Side-chain substitutions in an antibody Fv against an Anaerovibrio lipolyticus histidine kinase

The binder covered a face of strands and acidic loops on a histidine kinase from Anaerovibrio lipolyticus, of which the sequence shown may be one domain. Structures and binding outcomes were all computed, and none was measured.

Target: MGLFENFKEFLDNNNYNYEVGPSDEDYNRIILTDEIRNVGRIAIYCRLDVEEKYILVDIYNIAKITSPLKRDELLRLINTLNGSTIFGKYIVTEDGDVILRYSMIDPDRLNYDHFMALLGALLTGLKEDHISKFMKLQWA

Starting Fv: VH: EVQLVESGGGLVQPGGSLRLSCAASGFDFSRGSMHWVRQAPGKGLEWVASISARTGKTYYADSVKGRFTISADTSKNTAYLQMNSLRAEDTAVYYCARRGGYYSPFLPIAYWGQGTLVTVSS VL: DIQMTQSPSSLSASVGDRVTITCRASQSIYDDLAWYQQKPGKAPKLLIYSASSLKSGVPSRFSGSRSGTDFTLTISSLQPEDFATYYCQQYNSYSITFGEGTKVEIK

Predicted starting complex, target first:
């Protein structure tokens, strides 16, 4: 049984709500959602490598900051937050989307409970501290 | 800056063959995927084929399966579409295309070439 | 395959008008929908990704929304350069599909 089916089985057995996205050329996709007060729904994109070498997780819908005048301040904020965390790193895309990313290699040896516990810890840090800093910059 | 340049279009008789090329620059060609999308005169857009440059896996629309072959040469940063057993309904402008940057989780086609016209006519 | 039903096929509008174009997916595609603008003789240009996210450099008069499997592109105040054909695209599957297109013409 491959990575995609094993991950779905884990989610099913633990009663997680998710949507199964279809495969693209490189990844099978599973989508989880969560809510942040005063921000709304966020999406957690789990991209499962079709060669089964790794899992990419992107927490999306955190912020969108497109002004060139804010770019330097945004990059400094991201660098500060990234420097204070062991796992999970913020990035900003060419379109100004702020994403919290983590990845894991060799998923055949993964403890899925540890994977989900790490996701929970990252979401807690986002909700309790980091989100207000991004919202302040987004709305400034 | 991403650039995609198609070539190889032209006039061909039904049952004939033609090979399209897409020269790519401005990104890491060895990561991600390349696509062909066509547009018949006065008609909408139709996806034709895709290839992952990383894995070599290929995907085809039902309308071209068995007749068209997509390939990529990473040493030349070039994708190809070999079109065999051409039919009148294959007449279209053929666009080479790429999804958004490989750092993005989102997969819509974001970059298009200028297109090359293929006319299949007796 | 996921079918995208786009409407209307064409519309006529004046500069300053509010324009809406809809696409319906034949099944759930989550937010995996994009909107494109295409002018004659040109390749399509990406306007909206993830149903509602504006591509960098696209004017803020363009917006997208989703309700279930129904998706809407809105142009809040039509400008002369907005007369074009608009397409939706689902990317929820390997087999990418486009809507049939909506030609927006000057009244």
């Amino acid at each position: 049984m491959g990575l995609f089916e094993n991950f779905k089985e884990f989610l099913d057995n633990n009663n997680y709500n998710y949507e199964v996205g279809p495969s693209d050329e490189d990844y099978n996709r599973i989508i989880l959602t969560d809510e942040i007060r005063n921000v709304g729904r966020i999406a957690i994109y789990c991209r499962l490598d079709v060669e089964e070498k790794y899992i990419l997780v992107d927490i999306y819908n955190i912020a969108k900051i497109t002004s060139p005048l804010k770019r330097d301040e945004l990059l400094r904020l991201i660098n500060t937050l990234n420097g204070s965390t062991i796992f999970g790193k913020y990035i900003v895309t060419e379109d100004g989307d702020v994403i919290l990313r983590y990845s894991m290699i060799d998923p055949d040896r993964l403890n899925y409970d540890h994977f989900m516990a790490l996701l929970g810890a990252l979401l807690t840090g986002l909700k309790e501290d980091h989100i207000s800093k991004f919202m302040k910059l987004q709305w400034a | 800056e991403v650039q995609l340049v198609e070539s190889g279009g032209g006039l061909v008789q039904p049952g004939g063959s033609l090979r399209l090329s897409c020269a790519a620059s401005g990104f890491d060609f060895s990561r991600g995927s390349m696509h062909w999308v066509r547009q018949a005169p006065g008609k909408g857009l139709e996806w034709v084929a895709s290839i992952s440059a990383r894995t070599g896996k290929t995907y085809y629309a039902d309308s071209v399966k068995g007749r068209f072959t997509i390939s990529a040469d990473t040493s030349k940063n070039t994708a190809y579409l070999q079109m065999n057993s051409l039919r009148a309904e294959d007449t279209a402008v053929y666009y080479c295309a790429r999804r958004g940057g490989y750092y993005s989780p989102f997969l819509p086609i974001a970059y298009w070439g200028q297109g090359t016209l293929v006319t299949v006519s007796s | 395959d996921i079918q995208m039903t786009q409407s209307p096929s064409s519309l006529s509008a004046s500069v300053g008008d509010r324009v809406t174009i809809t696409c319906r997916a034949s099944q759930s595609i989550y937010d995996d929908l994009a909107w494109y603008q295409q002018k004659p003789g040109k390749a399509p240009k990406l306007l909206i990704y993830s149903a509602s996210s504006l591509k960098s450099g696209v004017p803020s008069r363009f917006s997208g929304s989703r309700s279930g499997t129904d998706f809407t592109l809105t142009i809040s105040s039509l400008q002369p350069e907005d007369f074009a054909t608009y397409y939706c695209q689902q990317y929820n599957s390997y087999s990418i599909t486009f809507g049939e297109g909506t030609k927006v013409e000057i009244k």

Binder residues are marked HC (heavy chain) or LC (light chain) and numbered sequentially along each chain. Unmarked residues belong to the target. At the start, the HC loops met Asp24, Glu25 and Asp26, with CDR-H3 also reaching the strands at Tyr45 and Tyr60. LC CDR-L1 and CDR-L3 lay along the stretch from Glu19 to Asp24, while CDR-L2 faced Lys64, Glu94 and Asp95.

Trial 1. The substitutions were HC glycine 32 to histidine, HC tyrosine 59 to lysine and HC tyrosine 103 to isoleucine. The glycine had grazed Asp26, HC Tyr59 had rested against Glu25, and the HC Tyr103 backbone had hydrogen-bonded to Arg101. Predicted affinity afterwards stood far below that of the running best, the starting design. HC His32 and HC Lys59 found no stable partner, and the HC Ile103 backbone bonded to Arg47 instead. HC Arg99 lost its salt bridge to Glu25, suggesting a loosened hold on that acidic loop.

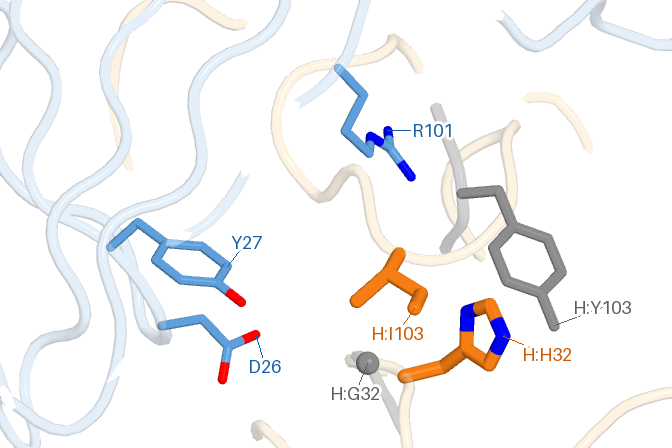
HC tyrosine 103 to isoleucine and HC glycine 32 to histidine with Asp26, Tyr27 and Arg101, showing old side chains in gray, new ones in orange and target residues in blue. Each close-up shows one of several predicted models, with close polar atoms joined by dashes; a bond that most other predictions lack is treated as absent in the text.

Trial 2. HC serine 52 to isoleucine was combined with HC threonine 55 to alanine and LC serine 28 to glycine. The original residues had, respectively, hydrogen-bonded to Asp26, contacted Glu51 and brushed Glu19. Here the substitutions sharply lowered predicted binding. No reliable placement emerged, though replacing a hydroxyl with a larger hydrocarbon group beside Asp26 was a plausible cost.

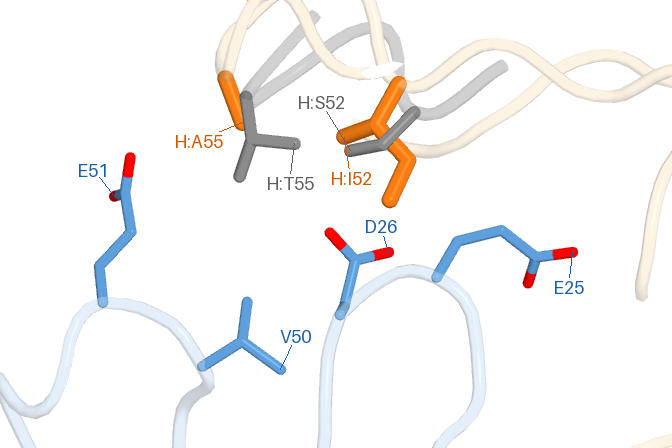
HC serine 52 to isoleucine and HC threonine 55 to alanine, overlaid on the earlier pose, with Glu25, Asp26 and Glu51.

Trial 3. This trial made HC serine 52 to asparagine, HC tyrosine 102 to tryptophan and HC phenylalanine 106 to leucine. The serine had bonded to Asp26, the tyrosine had skimmed Arg47, and the phenylalanine had lain against Tyr45 and Tyr60. Versus the running best, the variant was predicted to bind far worse. HC Asn52 kept Asp26 and added the Glu25 backbone, HC Leu106 kept both tyrosines, and HC Trp102 made no lasting contact. Neighbouring packing against Asp24, Glu25 and Asp58 disappeared, perhaps reflecting shifted loops.

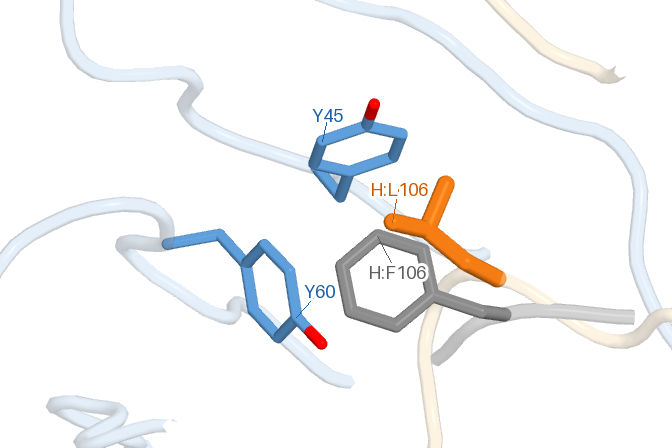
HC phenylalanine 106 to leucine with Tyr45 and Tyr60.

Trial 4. The changes were HC serine 104 to tryptophan, HC tyrosine 111 to histidine and LC tyrosine 49 to arginine. The serine had grazed Arg47, and HC Tyr111 had hydrogen-bonded to Glu94. LC Tyr49, a framework residue, had bonded to Lys64 and Asp97 while lying against Asp95 and Asp97. Computed affinity fell far below that of the running best, and the binder's position became uncertain. Arginine may have suited this mixed-charge site less than a neutral ring whose hydroxyl both donates and accepts hydrogen bonds.

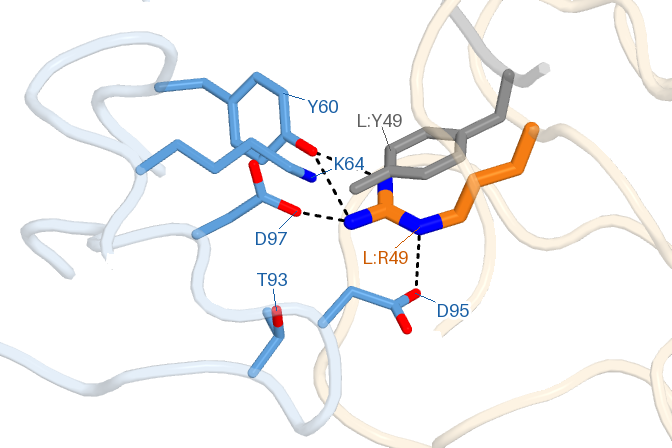
LC tyrosine 49 to arginine with Lys64, Asp95 and Asp97.

Trial 5. HC tyrosine 59 to lysine was paired with LC tyrosine 30 to lysine. The HC ring had covered Glu25, and the LC ring had covered Glu19, Ile31 and Thr33. Here the pair greatly lowered predicted binding, leaving no dependable model of the complex. Positive charge near the glutamates apparently could not replace broad aromatic surfaces.

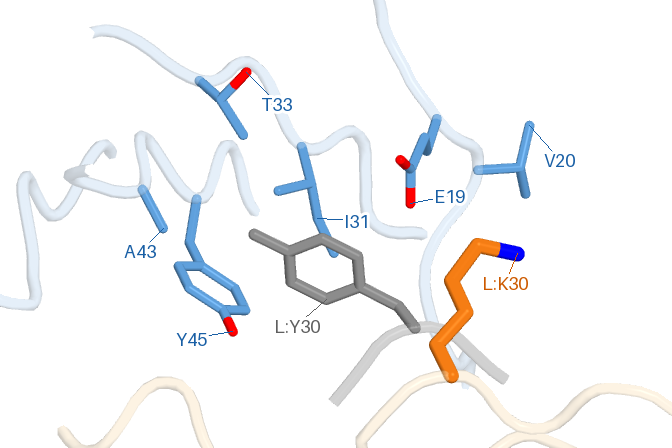
LC tyrosine 30 to lysine with Glu19, Ile31 and Thr33.

Trial 6. The substitutions were LC leucine 54 to glutamate and LC tyrosine 91 to glutamate. The leucine backbone had bonded to Lys64, and the tyrosine had only brushed Arg29. Versus the running best, the variant was predicted to bind better, and both substitutions were carried forward. LC Glu54 kept the backbone bond, while LC Glu91 had no persistent partner. Nearby, LC Ile29 met Pro22, LC Asp32 bonded to Tyr45, and LC Asn92 moved from Pro22 to Arg29. Any benefit was probably indirect, since neither glutamate formed a salt bridge.

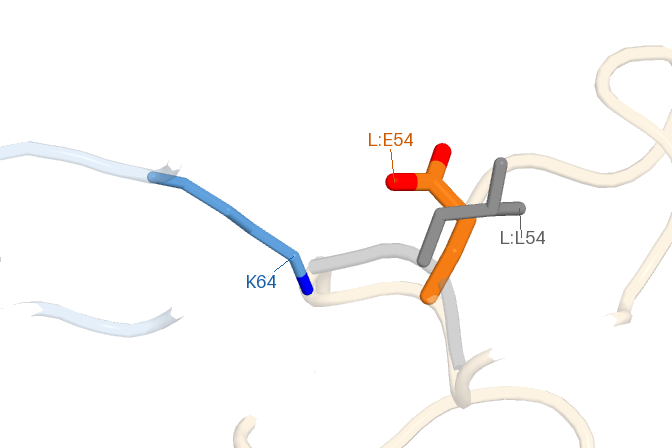
LC leucine 54 to glutamate with Lys64.

Trial 7. HC tyrosine 59 to asparagine accompanied LC tyrosine 30 to asparagine and LC tyrosine 49 to glycine. These rings had contacted, in order, Glu25; Glu19 and Ile31; and Lys64, Asp95 and Asp97. Predicted affinity stood far below that of the running best, with no trustworthy binding geometry. Small neutral replacements fared as poorly as the earlier charged ones, suggesting that some or all of these rings mattered for their shape.

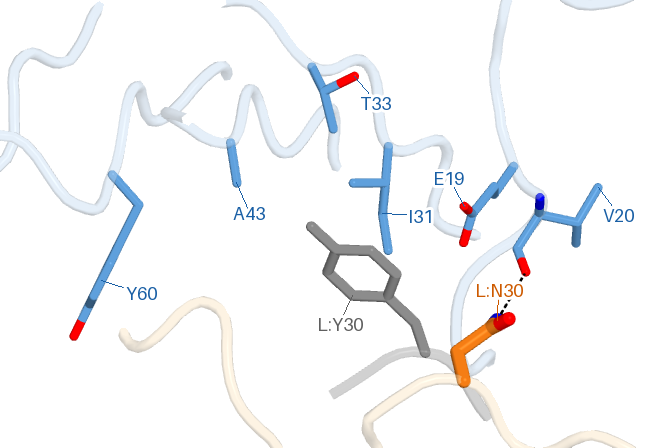
LC tyrosine 30 to asparagine with Glu19, Ile31 and Thr33.

Trial 8. This trial made HC glycine 32 to proline, HC serine 33 to threonine and HC tyrosine 103 to arginine. The glycine had grazed Asp26, the serine had bonded to Glu25, and the tyrosine had lain on Ile91 with its backbone bonded to Arg101. Here modelled binding dropped steeply. HC Thr33 preserved the Glu25 bond, HC Pro32 had no steady partner, and HC Arg103 merely skimmed its surroundings. The backbone bonds to Arg101 and, from LC Tyr94, to Ser23 were lost. Repulsion from Arg101 or proline's rigidity could have contributed.

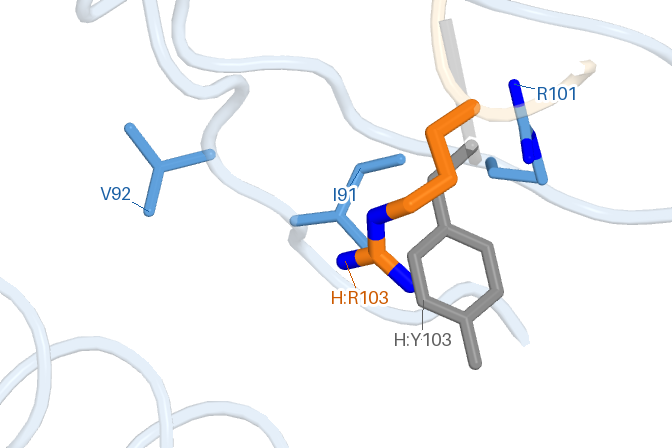
HC tyrosine 103 to arginine with Ile91, Val92 and Arg101.

Trial 9. The changes were HC proline 105 to lysine, LC isoleucine 29 to aspartate and LC asparagine 92 to glutamate. The proline had sat against Asp58 and Ile99, the isoleucine against Pro22, and the asparagine against Arg29. Versus the running best, the variant was expected to bind far worse, and it could not be placed reliably. Exchanging a compact proline for a long charged chain may have disrupted the fit of CDR-H3 against the strands.

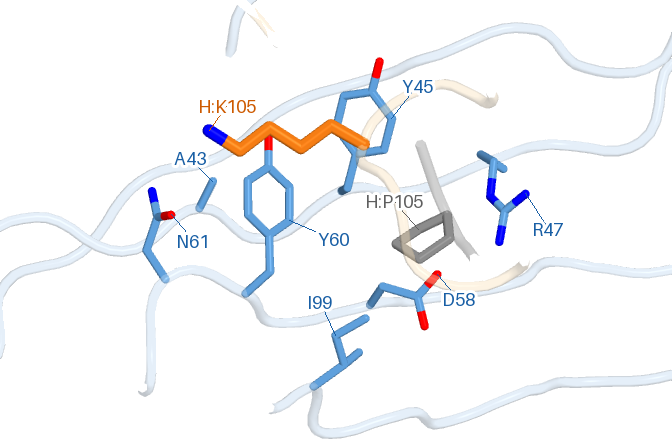
HC proline 105 to lysine, overlaid on the earlier pose, with Arg47, Asp58 and Ile99.

Trial 10. HC tyrosine 103 to aspartate was paired with LC lysine 55 to glutamine. The tyrosine had contacted Ile91 and Arg101, and the lysine had formed salt bridges with Glu94 and Asp95. Computed affinity stood far below that of the running best, and no settled arrangement emerged. Both changes made the binder more negative, and neutral glutamine could not reproduce the lysine's charge pairing.

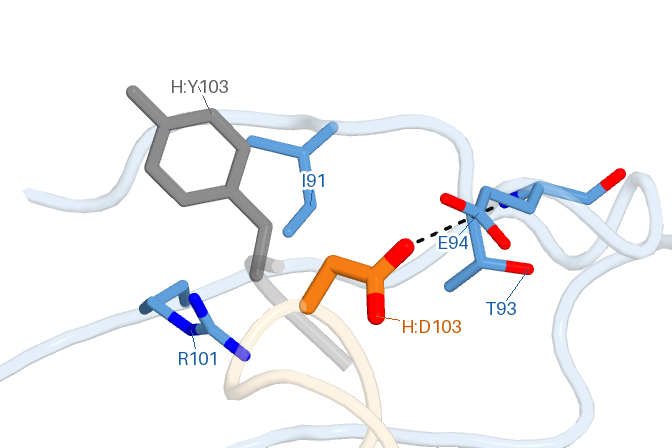
HC tyrosine 103 to aspartate with Ile91, Glu94 and Arg101.

Trial 11. HC tyrosine 103 to aspartate was tried with LC isoleucine 29 to tyrosine and LC glutamate 54 to leucine. The tyrosine had touched Ile91 and Arg101, the isoleucine Pro22, and the glutamate backbone Lys64. Here the substitutions raised predicted binding, and all were kept. HC Asp103 and LC Leu54 retained their backbone bonds, while LC Tyr29 spread across Gly21 and Pro22, a surface suited to a flat ring. Aspartate was thus tolerated at HC 103, which pointed to the lost lysine in trial 10 without isolating it.

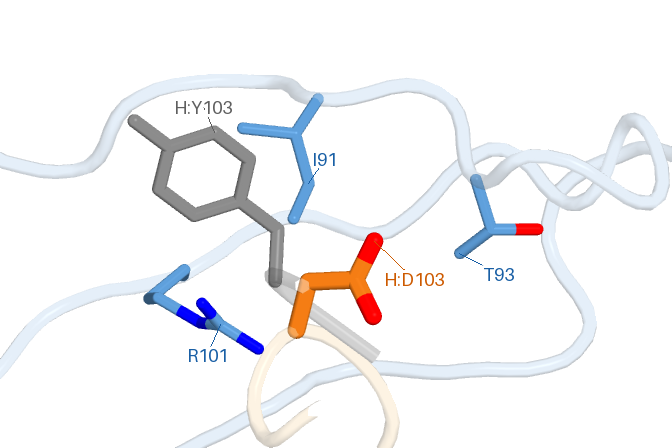
HC tyrosine 103 to aspartate with Ile91, Thr93 and Arg101.

Trial 12. The substitutions were HC histidine 35 to tyrosine, HC serine 104 to asparagine and LC tyrosine 29 to aspartate. The histidine had grazed Glu25, the serine backbone had bonded to Arg47, and the tyrosine had covered Gly21 and Pro22. Versus the running best, the variant was predicted to bind about equally well, and it was not kept. HC Tyr35 bonded to Glu25, HC Asn104 bonded to Asp97, and LC Asp29 contacted Glu19. The new hydrogen bonds may have offset the lost proline packing and the broken bridge between HC Arg99 and Glu25.

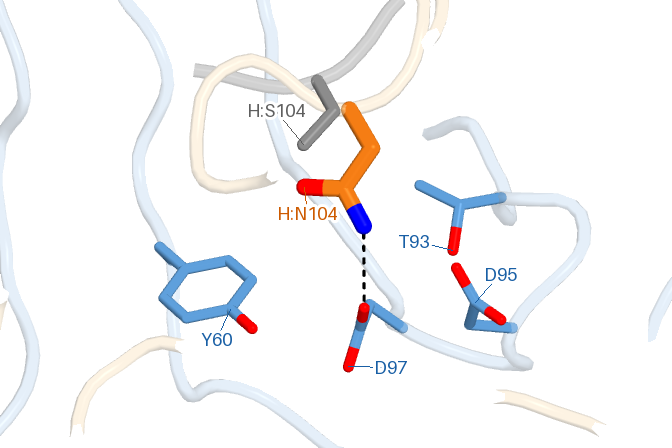
HC serine 104 to asparagine with Thr93, Asp95 and Asp97.

Trial 13. This trial made HC threonine 55 to tyrosine, HC arginine 99 to phenylalanine and LC tyrosine 94 to threonine. The threonine had touched Glu51, and the arginine had paired with Glu25. The tyrosine had lain along Ser23 and Asp24, bonding to the Ser23 backbone and to Asn28. Predicted affinity stood far below that of the running best, with the complex left poorly defined. Removing both a countercharge and a covering ring probably deprived the acidic loop of support.

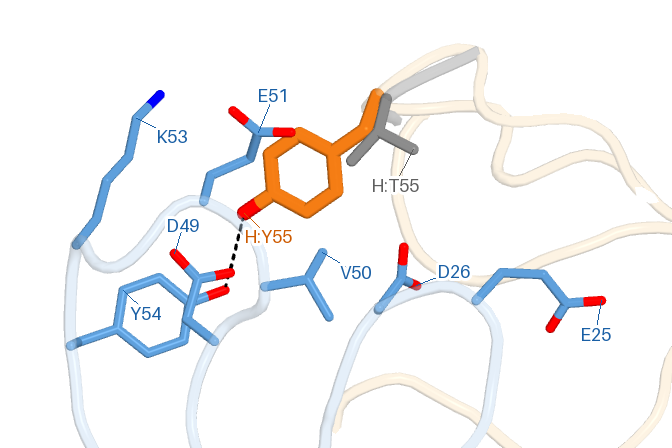
HC threonine 55 to tyrosine with Asp26, Asp49 and Glu51.

Trial 14. HC glycine 100 to serine was combined with HC proline 108 to alanine and LC glutamate 91 to tyrosine. Neither HC residue had held a steady contact, and the glutamate had by then come to rest on Pro22. Here the substitutions raised predicted binding and were carried forward. HC Ser100 hydrogen-bonded to Glu94, LC Tyr91 covered Pro22 and Asp24, and HC Arg99 gained a salt bridge to Asp24. HC Ala108 stayed clear of the target. The added hydroxyl and the removal of negative charge near Asp24 were both plausible contributors.

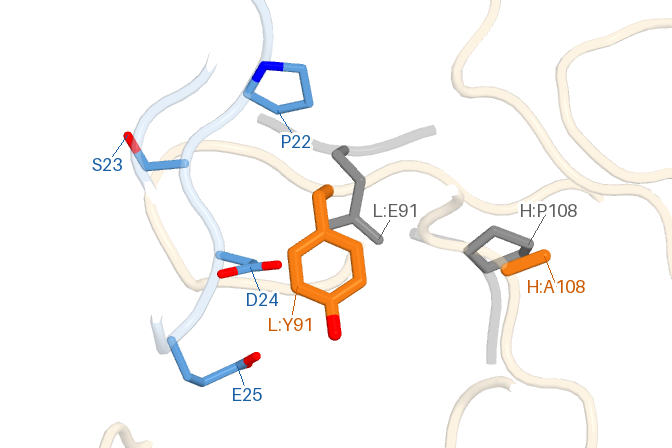
LC glutamate 91 to tyrosine and HC proline 108 to alanine with Pro22, Ser23, Asp24 and Glu25.

Trial 15. HC serine 50 to phenylalanine was paired with LC tyrosine 94 to proline. The serine had abutted Glu25, and the tyrosine had covered Ser23 and Asp24 with a backbone bond to Ser23. Versus the running best, the variant was predicted to bind far worse. HC Phe50 still touched Glu25, but LC Pro94, which has no backbone NH, lost the Ser23 bond. HC Ser33 and HC Ser52 also lost their bonds to Glu25 and Asp26, possibly through crowding by the new ring.

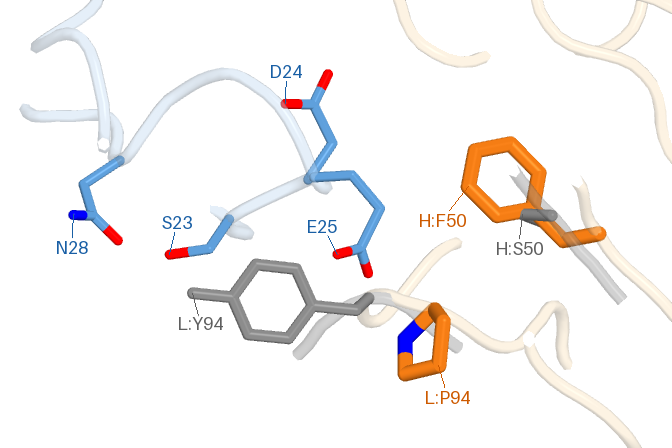
LC tyrosine 94 to proline and HC serine 50 to phenylalanine with Ser23, Asp24 and Glu25.

Trial 16. The changes were HC phenylalanine 106 to isoleucine and LC aspartate 32 to asparagine. The phenylalanine had lain against Tyr45 and Tyr60, and the aspartate against Pro22. Computed affinity stood roughly level with that of the running best, which was retained. HC Ile106 kept only Tyr60, LC Asn32 just brushed Pro22, and LC Ser53 lost its bond to Tyr60. A nonaromatic hydrophobe therefore seemed acceptable at HC 106, suggesting that the leucine alone did not explain trial 3.

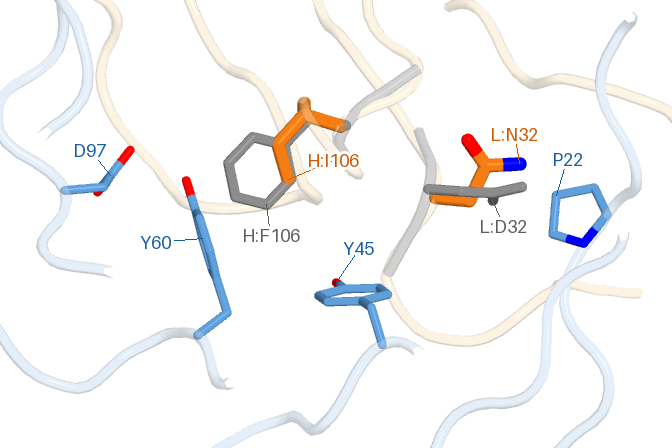
HC phenylalanine 106 to isoleucine and LC aspartate 32 to asparagine with Pro22, Tyr45 and Tyr60.

Trial 17. The substitutions were HC threonine 55 to lysine, HC phenylalanine 106 to arginine and LC serine 53 to glutamine. The threonine had touched Glu51, the phenylalanine had contacted Tyr45 and Tyr60, and the serine had bonded to Tyr60. Here predicted binding fell sharply. HC Lys55 formed salt bridges with Asp26 and Asp49, but HC Arg54 lost Glu51, HC Arg106 kept only Tyr60, and LC Gln53 made only glancing contacts. The lysine may have competed with its neighbouring arginine, while charge at HC 106 may have suited the aromatic patch poorly.

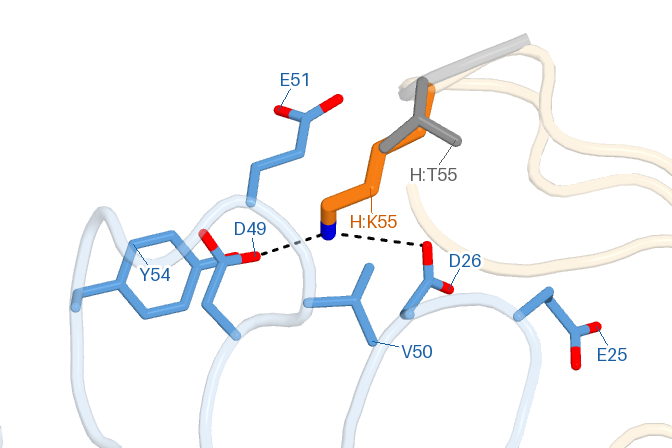
HC threonine 55 to lysine with Asp26, Asp49 and Glu51.

The best design overall came from trial 14. It was predicted to bind far better than the start, with a confidently modelled interface. It differed by HC Ser100, HC Asp103, HC Ala108 and LC Tyr29, both glutamates from trial 6 having reverted.

Final Fv: VH: EVQLVESGGGLVQPGGSLRLSCAASGFDFSRGSMHWVRQAPGKGLEWVASISARTGKTYYADSVKGRFTISADTSKNTAYLQMNSLRAEDTAVYYCARRSGYDSPFLAIAYWGQGTLVTVSS VL: DIQMTQSPSSLSASVGDRVTITCRASQSYYDDLAWYQQKPGKAPKLLIYSASSLKSGVPSRFSGSRSGTDFTLTISSLQPEDFATYYCQQYNSYSITFGEGTKVEIK

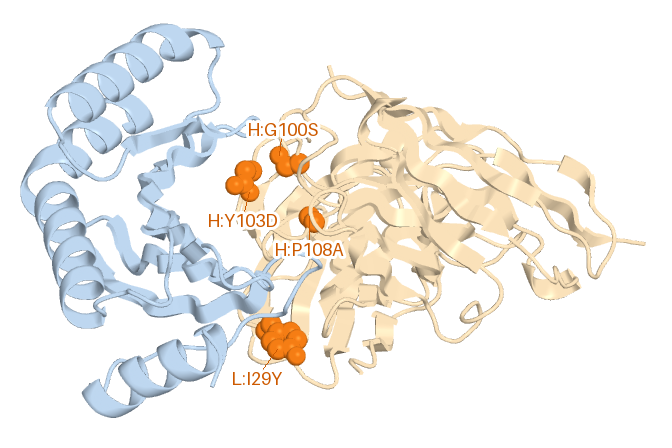
The final complex, with the target in pale blue, the binder in pale orange and side chains differing from the start as orange spheres.

Because substitutions always came in groups, the preferences at single positions remained inferences. The predictions favored positive side chains facing each acidic cluster: HC Arg54 at Asp26, Asp49 and Glu51, HC Arg99 at Asp24 and Glu25, and LC Lys55 at Glu94 and Asp95. Small hydroxyl residues at HC 33, 52 and 100 added hydrogen bonds to these acids, with HC Ser50 leaving room beside Glu25.

The predictions also favored tyrosines at HC 59 and LC 30, 49 and 94, with further ring packing around Pro22 from LC 29 and 91. On the strands, they favored proline at HC 105 and a hydrophobe at HC 106. Backbone bonds from HC 103 and LC 54 survived very different side chains. They disfavored combinations that stripped the interface tyrosines, crowded the small residues around Glu25 and Asp26, removed established countercharges, or added lysine and arginine in place of packing residues simply because the target was acidic.